The target is odorant binding protein OBP4 from Holotrichia.

Target sequence: MTMFLYFLIVNIFLVETTQGAMTNAQIEATQRMIRRTCKSKMKITSDDELDGMLNGKWDNLSPATLCYLHCCVKMIKMVTGDGHVDYDSNVKQINNLPEPKRHPLTDSLNNCKDAGKSLTDKCEIAHEICKCFYFSNPGAYIIP

Starting nanobody, numbered sequentially along the chain: EVQLVESGGGLVQAGGSLRLSCVASGIIDDSYALAWYRQPPGNERDWVATIYRSDTYYADSVKGRFTVSRDNAKNTLYLQMNSLEPEDTATYYCWDPERKIWGQGTLVTVSS

The two are predicted to dock like this:
């Protein structure tokens, strides 16, 4: 079951389609699946730090939470194999979102394309990327 | 309960400058991010700038022209707007992301 959801999400993001954007319900379902998957991989049992980030609390996060963020951005195809921002992939993923989300997230991408570029640890890089996206427009942040 | 009140809006000619203030009735120390949004006439609210601790973030359209800052002793957020353009005409709002609170807004009109 989980393998099918992974495969479905990958296929959605890999297929540039003429059919238009994901619905809000599809985005929310995908976000729930990504959170569940990445919590499991990082053996995270509490949502406290994860929910805290959505409320603007980005300091003093556990190493497991940083690696949770890397898991999330990798599944969404926001990063290259070394964990840095993949600009062209982000443009493709943003174009699969509803029109109201595209401009705000493009602004975040442009602000954040170099986030963590001096770092080598993928989990620390993911922390800098996600923090930058959040503060570039808190109301538009979509990483679960 | 925290309330946010913006002030400093007005009519200004293109190329001019204006400083907006947002005064909070409660604590807005460095542990809270604060943001400026704007709503052009007939349009949705657009993000302008965010401050969190010593870090500042700007929309591409205002980068280099606007500066966000705060004075925690006065519970006040500022937006210094320079080199104003007619496209900057909007109602400007401050926003507290954690508390989900908007201010009432202050109108800025930039004439050509």
């Amino acid at each position: 079951m989980t393998m099918f959801l992974y495969f479905l999400i990958v296929n959605i993001f890999l297929v540039e389609t003429t059919q238009g954007a994901m619905t809000n319900a599809q985005i929310e379902a995908t976000q729930r699946m990504i959170r569940r998957t990445c919590k499991s991989k990082m053996k995270i049992t509490s949502d406290d730090e994860l929910d805290g980030m959505l409320n603007g609390k980005w300091d003093n996060l556990s190493p497991a939470t940083l690696c949770y963020l890397h898991c999330c951005v990798k599944m969404i195809k926001m990063v290259t194999g070394d964990g840095h921002v993949d600009y062209d992939s982000n443009v493709k993923q943003i174009n699969n979102l509803p029109e109201p989300k595209r401009h705000p997230l493009t602004d975040s991408l442009n602000n954040c394309k170099d986030a963590g570029k001096s770092l080598t640890d993928k989990c620390e890089i993911a922390h800098e990327i996600c923090k930058c996206f959040y503060f570039s427009n808190p109301g538009a942040y979509i990483i679960p | 309960e925290v309330q946010l009140v913006e002030s400093g809006g007005g009519l200004v000619q293109a190329g001019g400058s204006l400083r907006l203030s947002c005064v909070a009735s409660g604590i807005i120390d460095d542990s809270y991010a604060l943001a400026w949004y704007r709503q052009p006439p007939g349009n949705e609210r657009d993000w302008v700038a965010t401050i969190y601790r010593s870090d500042t973030y700007y929309a591409d359209s205002v980068k280099g022209r606007f500066t966000v800052s705060r004075d925690n002793a006065k519970n006040t957020l500022y937006l210094q707007m320079n080199s104003l353009e007619p496209e900057d005409t909007a109602t400007y709002y401050c926003w507290d992301p954690e508390r989900k609170i908007w201010g009432q807004g202050t109108l800025v009109t930039v004439s050509s």

The structures and the changes in binding described here all come from a computer model, and none has been tested in the lab.

### Round 1: Y57M, E98S, K100F

Three mutations enter the nanobody together. In CDR2, Y57 lies against the target's C132 and F135. In CDR3, E98 touches the target's N55 and forms a salt bridge with its K57, while K100 only grazes L54 and N55.

The set is predicted to be strongly damaging, and the starting design remains the current lead. The model no longer settles on a reliable placement, so there are no new contacts to read. Methionine is nonpolar but has no aromatic ring, which may leave F135 less well covered; the three effects cannot be separated.

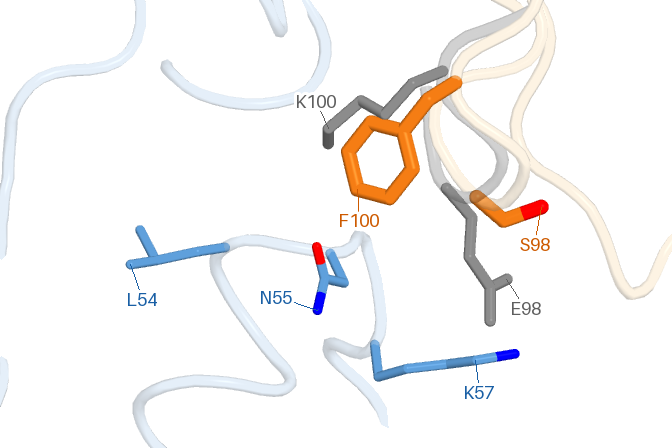
E98S and K100F near the target's L54, N55 and K57, with old side chains in gray, new ones in orange and target residues in blue. These views use one predicted model apiece and draw its polar contacts as dashes; some don't hold up in repeat predictions, and the text doesn't count them.

### Round 2: Y52L, E98G

Y52, in CDR2, hydrogen-bonds to the target's D59 and rests against F135. E98 again brings its contact with N55 and its salt bridge with K57. Leucine replaces the first and glycine the second.

Computed binding goes down by a large margin, and neither mutation is kept. The binding pose becomes uncertain. A likely factor is that leucine's side chain cannot hydrogen-bond, though the loss of E98 may contribute as well.

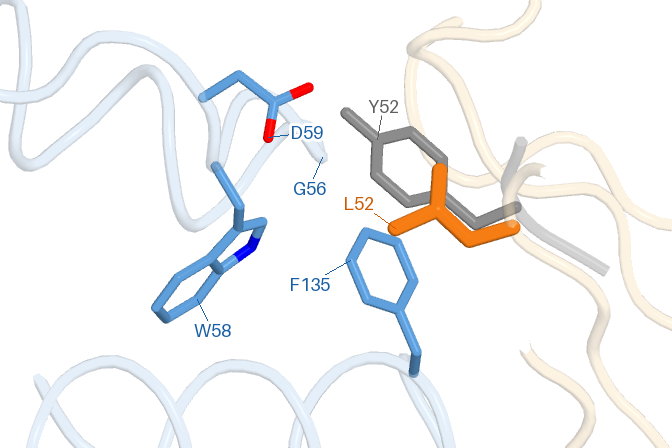
Y52L beside the target's G56, W58, D59 and F135.

### Round 3: Y32W, Y57H

Y32, in CDR1, has no lasting contact with the target. Y57 is the CDR2 residue that covers C132 and F135. Here they become tryptophan and histidine.

Predicted affinity is much lower, so the current lead stands. Again the model finds no trustworthy arrangement of the two proteins. Histidine keeps an aromatic ring but is smaller than tyrosine and lacks its hydroxyl, which may matter at position 57. What tryptophan does at position 32 remains unclear.

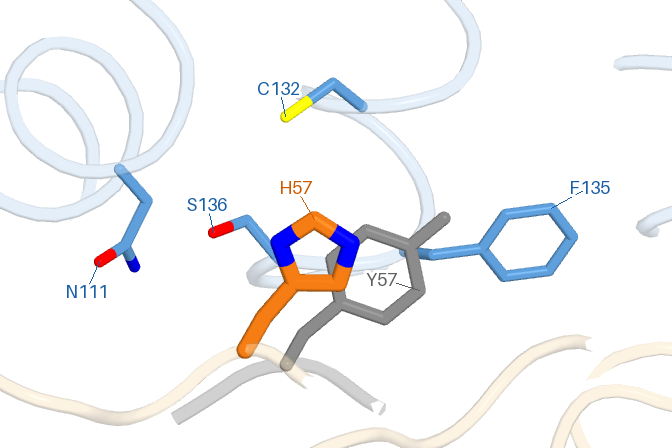
Y57H with the target's N111, C132, F135 and S136.

### Round 4: R53S, E98I

Both mutations remove a charge from the nanobody. R53, in CDR2, forms a salt bridge with the target's D59; E98, in CDR3, forms one with K57 and also touches N55.

The pair is predicted to be very damaging, and the lead is unchanged. With no dependable pose, the contacts of S53 and I98 cannot be described, and nothing shows which replacement weighs more.

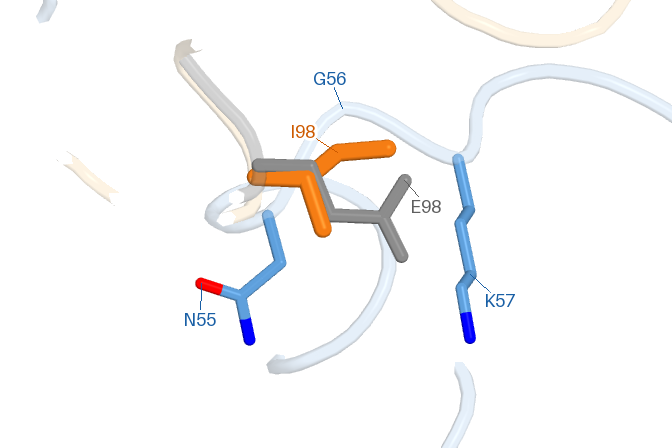
E98I near the target's N55, G56 and K57.

### Round 5: T50N, P97R

T50, in CDR2, sits against the target's F135 and its side chain hydrogen-bonds to that residue's backbone. P97, in CDR3, meets the target's P138. Asparagine and arginine take their places.

The model expects a steep loss of binding, and both original residues stay. The complex has no well-defined pose. Arginine may suit this place poorly, since it brings a charge to a contact between two prolines, but the asparagine could be just as costly.

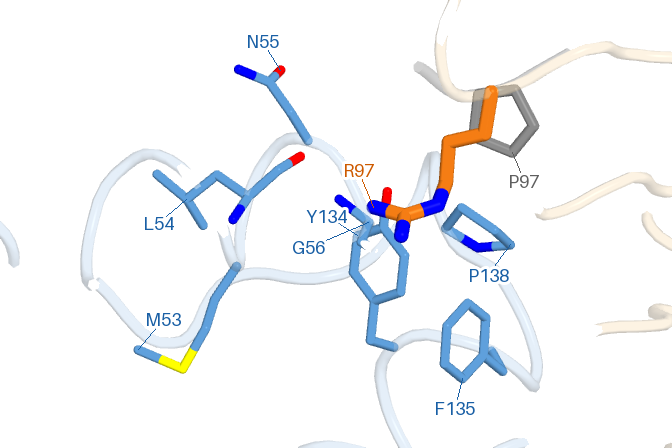
P97R laid onto the earlier pose, around the target's M53, L54, N55, G56, Y134, F135 and P138.

### Round 6: Y57V, P97L

Two contacts with the target's C-terminal part change at once: Y57 against C132 and F135, and P97 against P138. Both new side chains, valine and leucine, are nonpolar.

Computed binding falls sharply; the current lead holds. The predicted placement is lost here too. Valine is much smaller than tyrosine and has no ring, so it probably covers F135 less fully. The leucine's share is unknown.

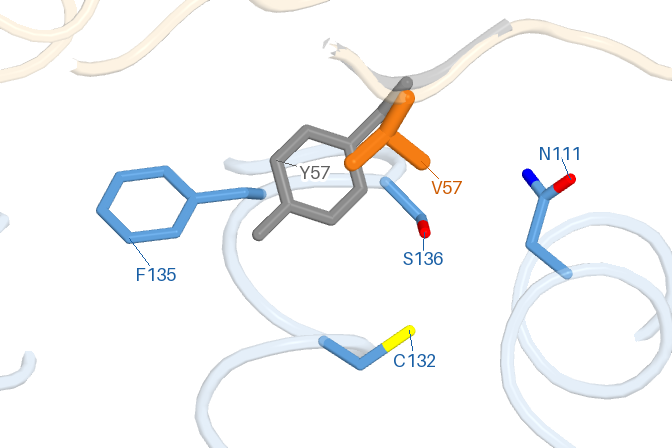
Y57V laid onto the earlier pose, with the target's N111, C132, F135 and S136.

### Round 7: D55S, P97Y

D55, in CDR2, makes no steady contact with the target. P97 touches only P138. They become serine and tyrosine.

The combination is predicted to be advantageous, and both mutations join the current lead. Y97 now reaches the target's Y134, F135 and P138, and its side chain hydrogen-bonds to the backbone of F135. S55 still has no steady contact. Nearby, the framework residue Y37 moves its hydrogen bonds from N137 and G139 to the backbones of F135 and S136. Tyrosine offers both an aromatic surface and a polar group, a plausible reason for the gain, although D55S is not tested separately.

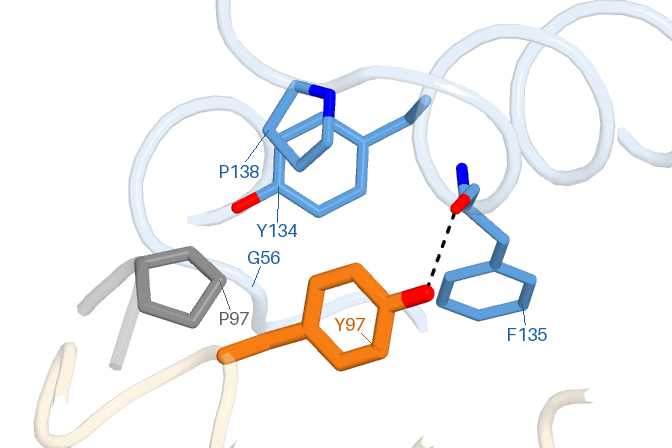
P97Y with the target's G56, Y134, F135 and P138.

### Round 8: Y32T, E98I

Y32 still lacks a lasting contact in the new lead. E98 now touches K57 and keeps its salt bridge with that lysine. Threonine and isoleucine replace them.

Predicted affinity drops greatly, and the lead does not change. The model loses confidence in how the partners fit together. Since Y32 has no steady contact to lose, the interface does not explain how much of the damage comes from either position.

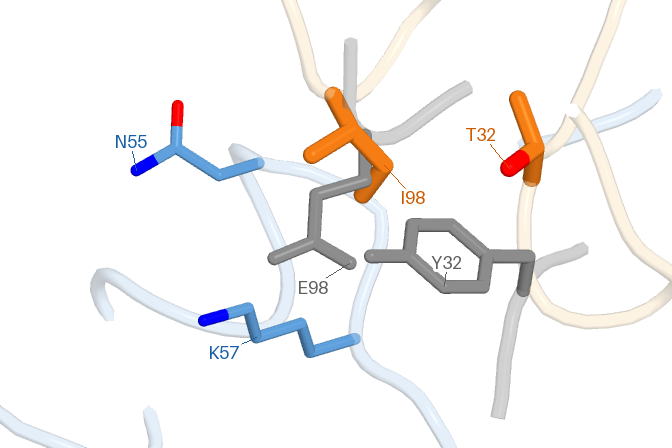
E98I and Y32T, with the target's N55 and K57.

### Round 9: Y58T, Y97I, E98D

Y58, in CDR2, lies at the edge of the target's N111. Y97 covers Y134, F135 and P138 and hydrogen-bonds to the backbone of F135. E98 pairs with K57. All three change.

The result is much weaker computed binding, so none is adopted. This time a pose survives. I97 keeps its neighbors Y134, F135 and P138 but not the hydrogen bond; D98 has only a slight contact with N55, and T58 has none that lasts. The nonpolar isoleucine cannot replace tyrosine's hydrogen bond, which may be part of the cost.

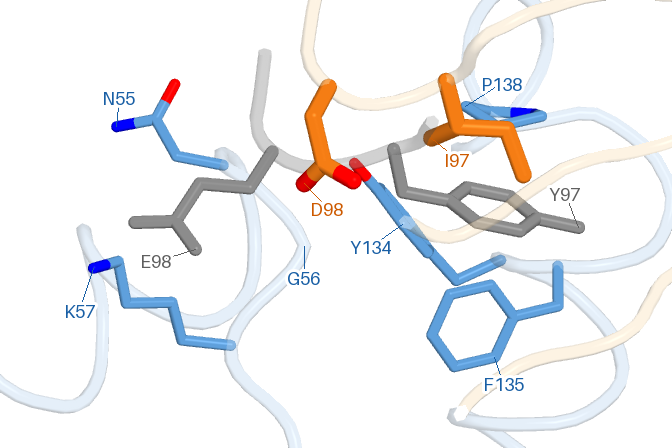
Y97I and E98D among the target's N55, G56, K57, Y134, F135 and P138.

### Round 10: Y97L, E98L

Leucine now replaces two adjacent CDR3 residues: Y97, with its broad contact and its bond to the F135 backbone, and E98, with its salt bridge to K57.

The double mutation is predicted to be highly damaging, and Y97 and E98 remain. L97 still touches Y134, F135 and P138, while L98 makes only light contact with N55 and K57. As with isoleucine, the nonpolar contact at position 97 persists without the hydrogen bond, which suggests that greasy contact alone is not enough there. L98 may also contribute.

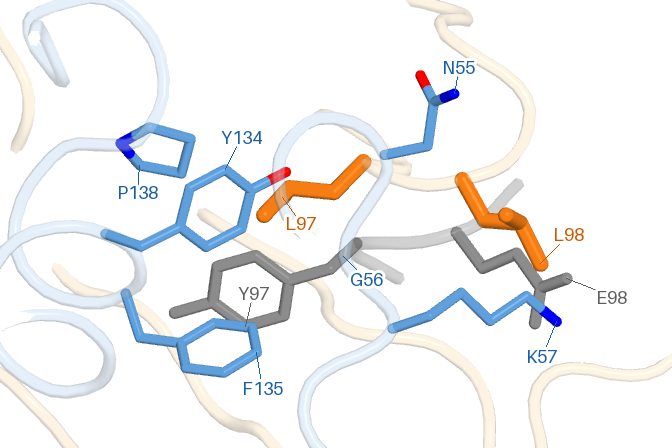
Y97L and E98L near the target's N55, G56, K57, Y134, F135 and P138.

### Round 11: Y52H, R53S, E98I

Y52 rests against the target's W58, D59 and F135 and hydrogen-bonds to D59. R53 and E98 form salt bridges with D59 and K57. The replacements are histidine, serine and isoleucine.

Computed binding goes up, and all three mutations enter the current lead. H52 touches W58, D59, K131 and F135 and hydrogen-bonds to K131. S53 has no steady contact; I98 still lies against K57. Y57 also gains contact with E128 and C132, and K100 hydrogen-bonds to the backbone of N55. Histidine's new bond to K131 may help offset the lost salt bridges, but the three mutations share the credit.

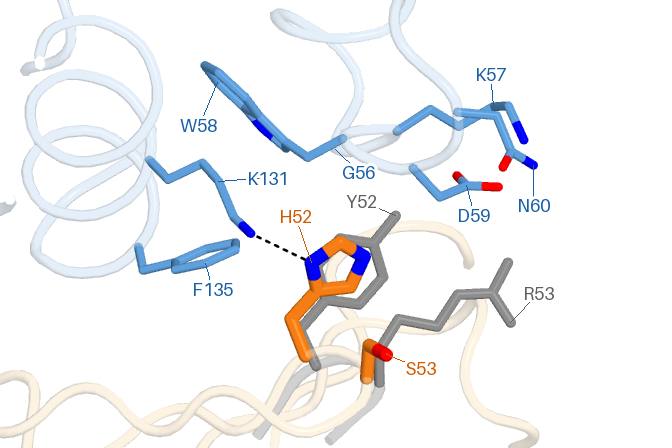
Y52H and R53S with the target's G56, K57, W58, D59, N60, K131 and F135.

### Round 12: A33S, H52S

A33, in CDR1, sits against the target's F135. H52 has the contacts just described, including its hydrogen bond to K131. Serine is placed at both positions.

Predicted affinity is lower, and the lead keeps A33 and H52. S33 still touches F135. S52 hydrogen-bonds to D59 and retains F135, but loses W58 and K131. Serine is small and has no ring, so it probably cannot span the same surface as histidine.

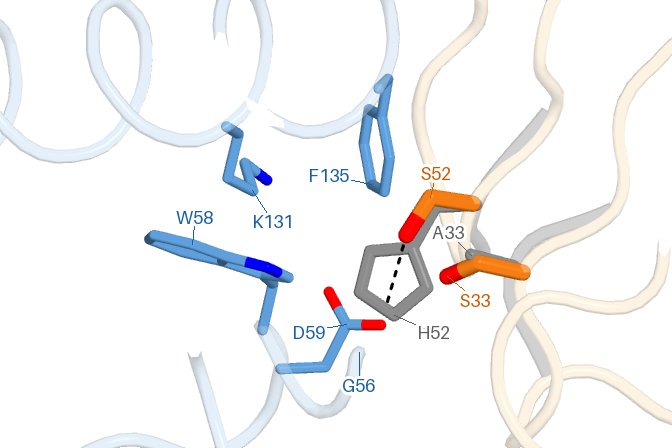
H52S and A33S near the target's G56, W58, D59, K131 and F135.

### Round 13: H52M, Y57E

H52 still links to K131. Y57 now hydrogen-bonds to the target's E128 and K131 and also lies against C132 and F135. Methionine and glutamate replace these CDR2 residues.

The change is predicted to be severely damaging and is not carried forward. No reliable pose emerges. Glutamate would bring a negative charge close to the target's E128, a probable source of repulsion, while methionine may add its own penalty.

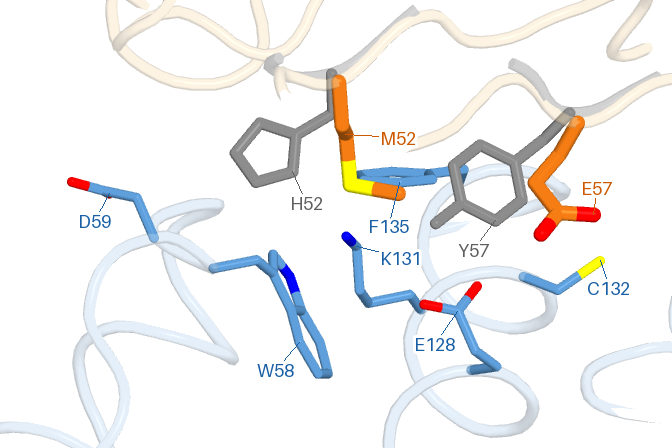
H52M and Y57E laid onto the earlier pose, with the target's W58, D59, E128, K131, C132 and F135.

### Round 14: S31Q, Y57R, K100D

S31, in CDR1, lightly touches the target's D59. Y57 bonds to E128 and K131, and K100 hydrogen-bonds to the backbone of N55. They become glutamine, arginine and aspartate.

Computed binding is far lower, leaving the lead as before. The model cannot place this variant with confidence. Arginine at 57 would put a positive charge near K131, which may be unfavorable; the other two mutations cannot be ruled out as causes.

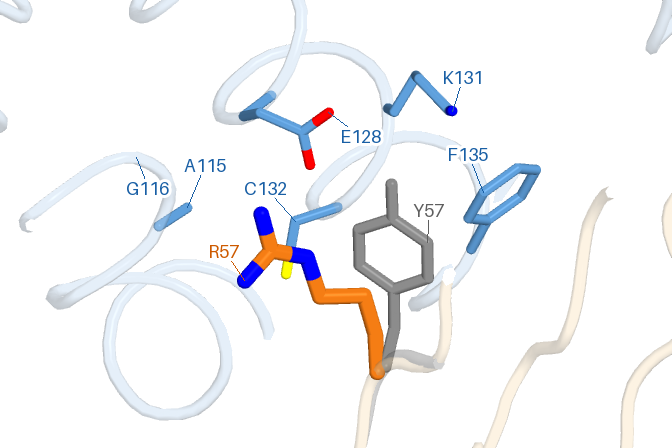
Y57R laid onto the earlier pose, around the target's A115, G116, E128, K131, C132 and F135.

### Round 15: S31R, T50A

S31 has its slight contact with D59, and T50 lies against F135. One mutation adds a positive charge; the other trims a side chain to alanine.

The pair is predicted to be advantageous and becomes part of the current lead. R31 makes firmer contact with D59, and A50 still touches F135. S55 gains a hydrogen bond to E128, whereas Y97 loses contact with Y134. Arginine's charge is opposite to that of D59, which probably helps, but no variant separates it from T50A.

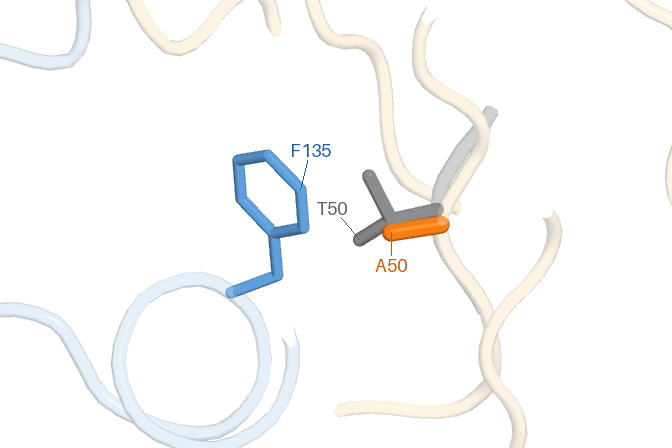
T50A facing the target's F135.

### Round 16: R31Y, A50P, Y97N

R31 lies by D59, A50 by F135, and Y97 by F135 and P138, with its bond to the F135 backbone. Tyrosine, proline and asparagine replace them.

The model predicts a heavy loss of affinity, and all three original residues stay. No clear binding arrangement remains. Asparagine is polar but not aromatic, so it probably cannot match Y97's contact with F135. Proline may also disturb CDR2.

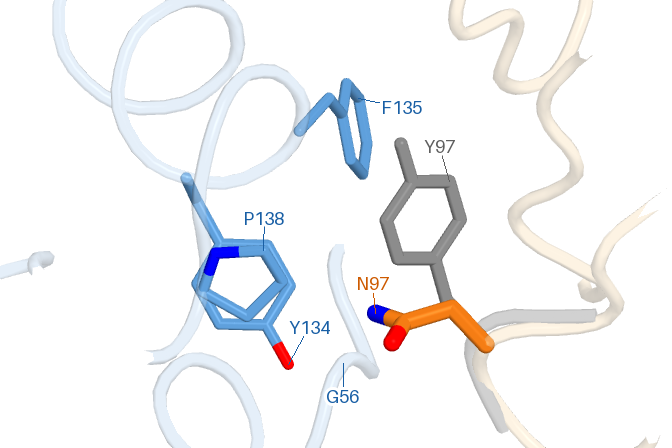
Y97N laid onto the earlier pose, with the target's G56, Y134, F135 and P138.

### Round 17: Y57V, Y58S

Y57 keeps its hydrogen bonds to E128 and K131 and its contact with C132 and F135. Its neighbor Y58 only brushes N111. Valine and serine replace the two tyrosines.

Computed binding goes down steeply, and the lead retains both tyrosines. The pose is again unresolved. Valine has neither a ring nor a side-chain hydrogen-bonding group, which is the likelier problem given how little Y58 touches.

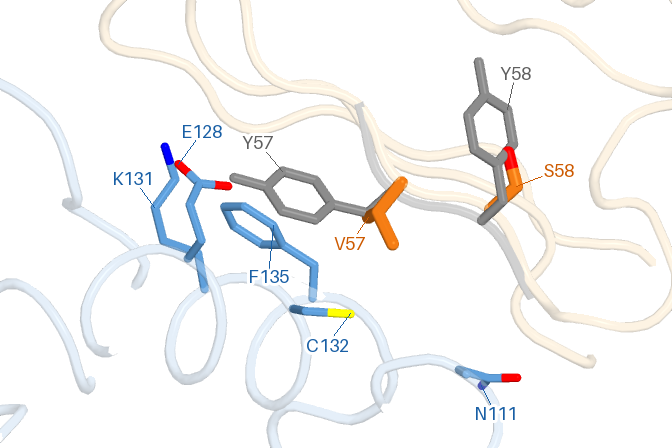
Y57V and Y58S laid onto the earlier pose, with the target's N111, E128, K131, C132 and F135.

### Round 18: R31S, H52Y, S53R

These mutations return three positions to their starting residues. In the lead, R31 touches D59, H52 touches W58 and F135 and bonds to K131, and S53 has no steady contact.

Together they are predicted to be very damaging, and the lead is kept. R53 regains its salt bridge with D59, and Y52 hydrogen-bonds to that residue's backbone, but the bond to K131 disappears, as does the one between S55 and E128. S31 only skims D59. Losing the K131 and E128 bonds may outweigh the recovered salt bridge.

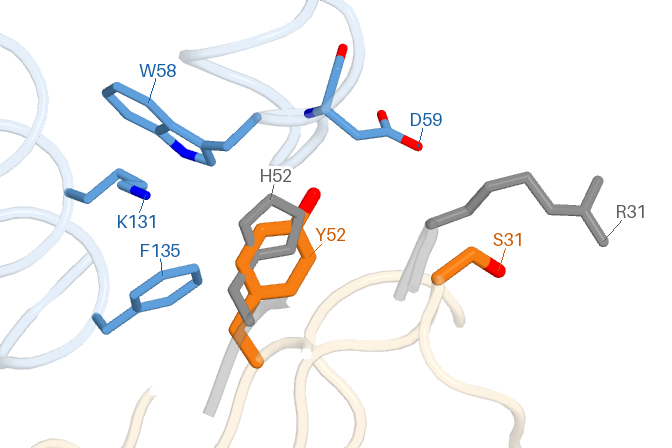
H52Y and R31S near the target's W58, D59, K131 and F135.

### The best design

The lead from round 15 is the best overall, with predicted binding far above the start. It carries S31R, T50A, Y52H, R53S, D55S, P97Y and E98I.

Final sequence: EVQLVESGGGLVQAGGSLRLSCVASGIIDDRYALAWYRQPPGNERDWVAAIHSSSTYYADSVKGRFTVSRDNAKNTLYLQMNSLEPEDTATYYCWDYIRKIWGQGTLVTVSS

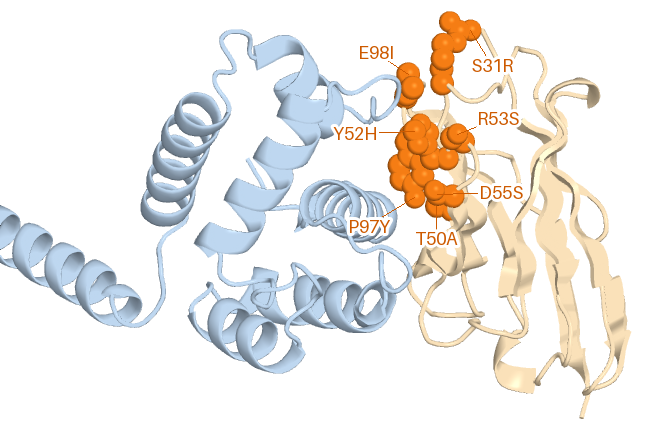
The whole final complex, with the target in pale blue, the binder in pale orange and the side chains that differ from the start as orange spheres.

### What this target wants from a binder

The predictions favor a binder that covers the target's F135 and hydrogen-bonds to the residues around it. Tyrosine is the preferred residue at 57: methionine, histidine, valine, glutamate and arginine all appear in strongly losing sets, though always with other mutations. At 97, tyrosine combines a ring with a hydrogen bond to the F135 backbone. Isoleucine and leucine keep much of the contact but lose the bond, and their sets fail.

Position 52 favors histidine, which reaches both W58 and K131; leucine, serine, methionine and a return to tyrosine all accompany losses. Position 50 seems to want something small beside F135, with alanine favored over asparagine or proline. Arginine at 31 suits the acidic D59.

Position 98 depends on its surroundings. Isoleucine fails in two sets and succeeds in a third, alongside H52 and S53, so it is best treated as part of that group. Nor is a salt bridge with D59 from position 53 enough by itself to secure strong predicted binding.

The model advises against losing the ring at 57 or 97, and against placing a charge at 57, between E128 and K131. Most mutations were tested in groups, so these preferences are starting points for single-mutation tests, and real binding remains unknown.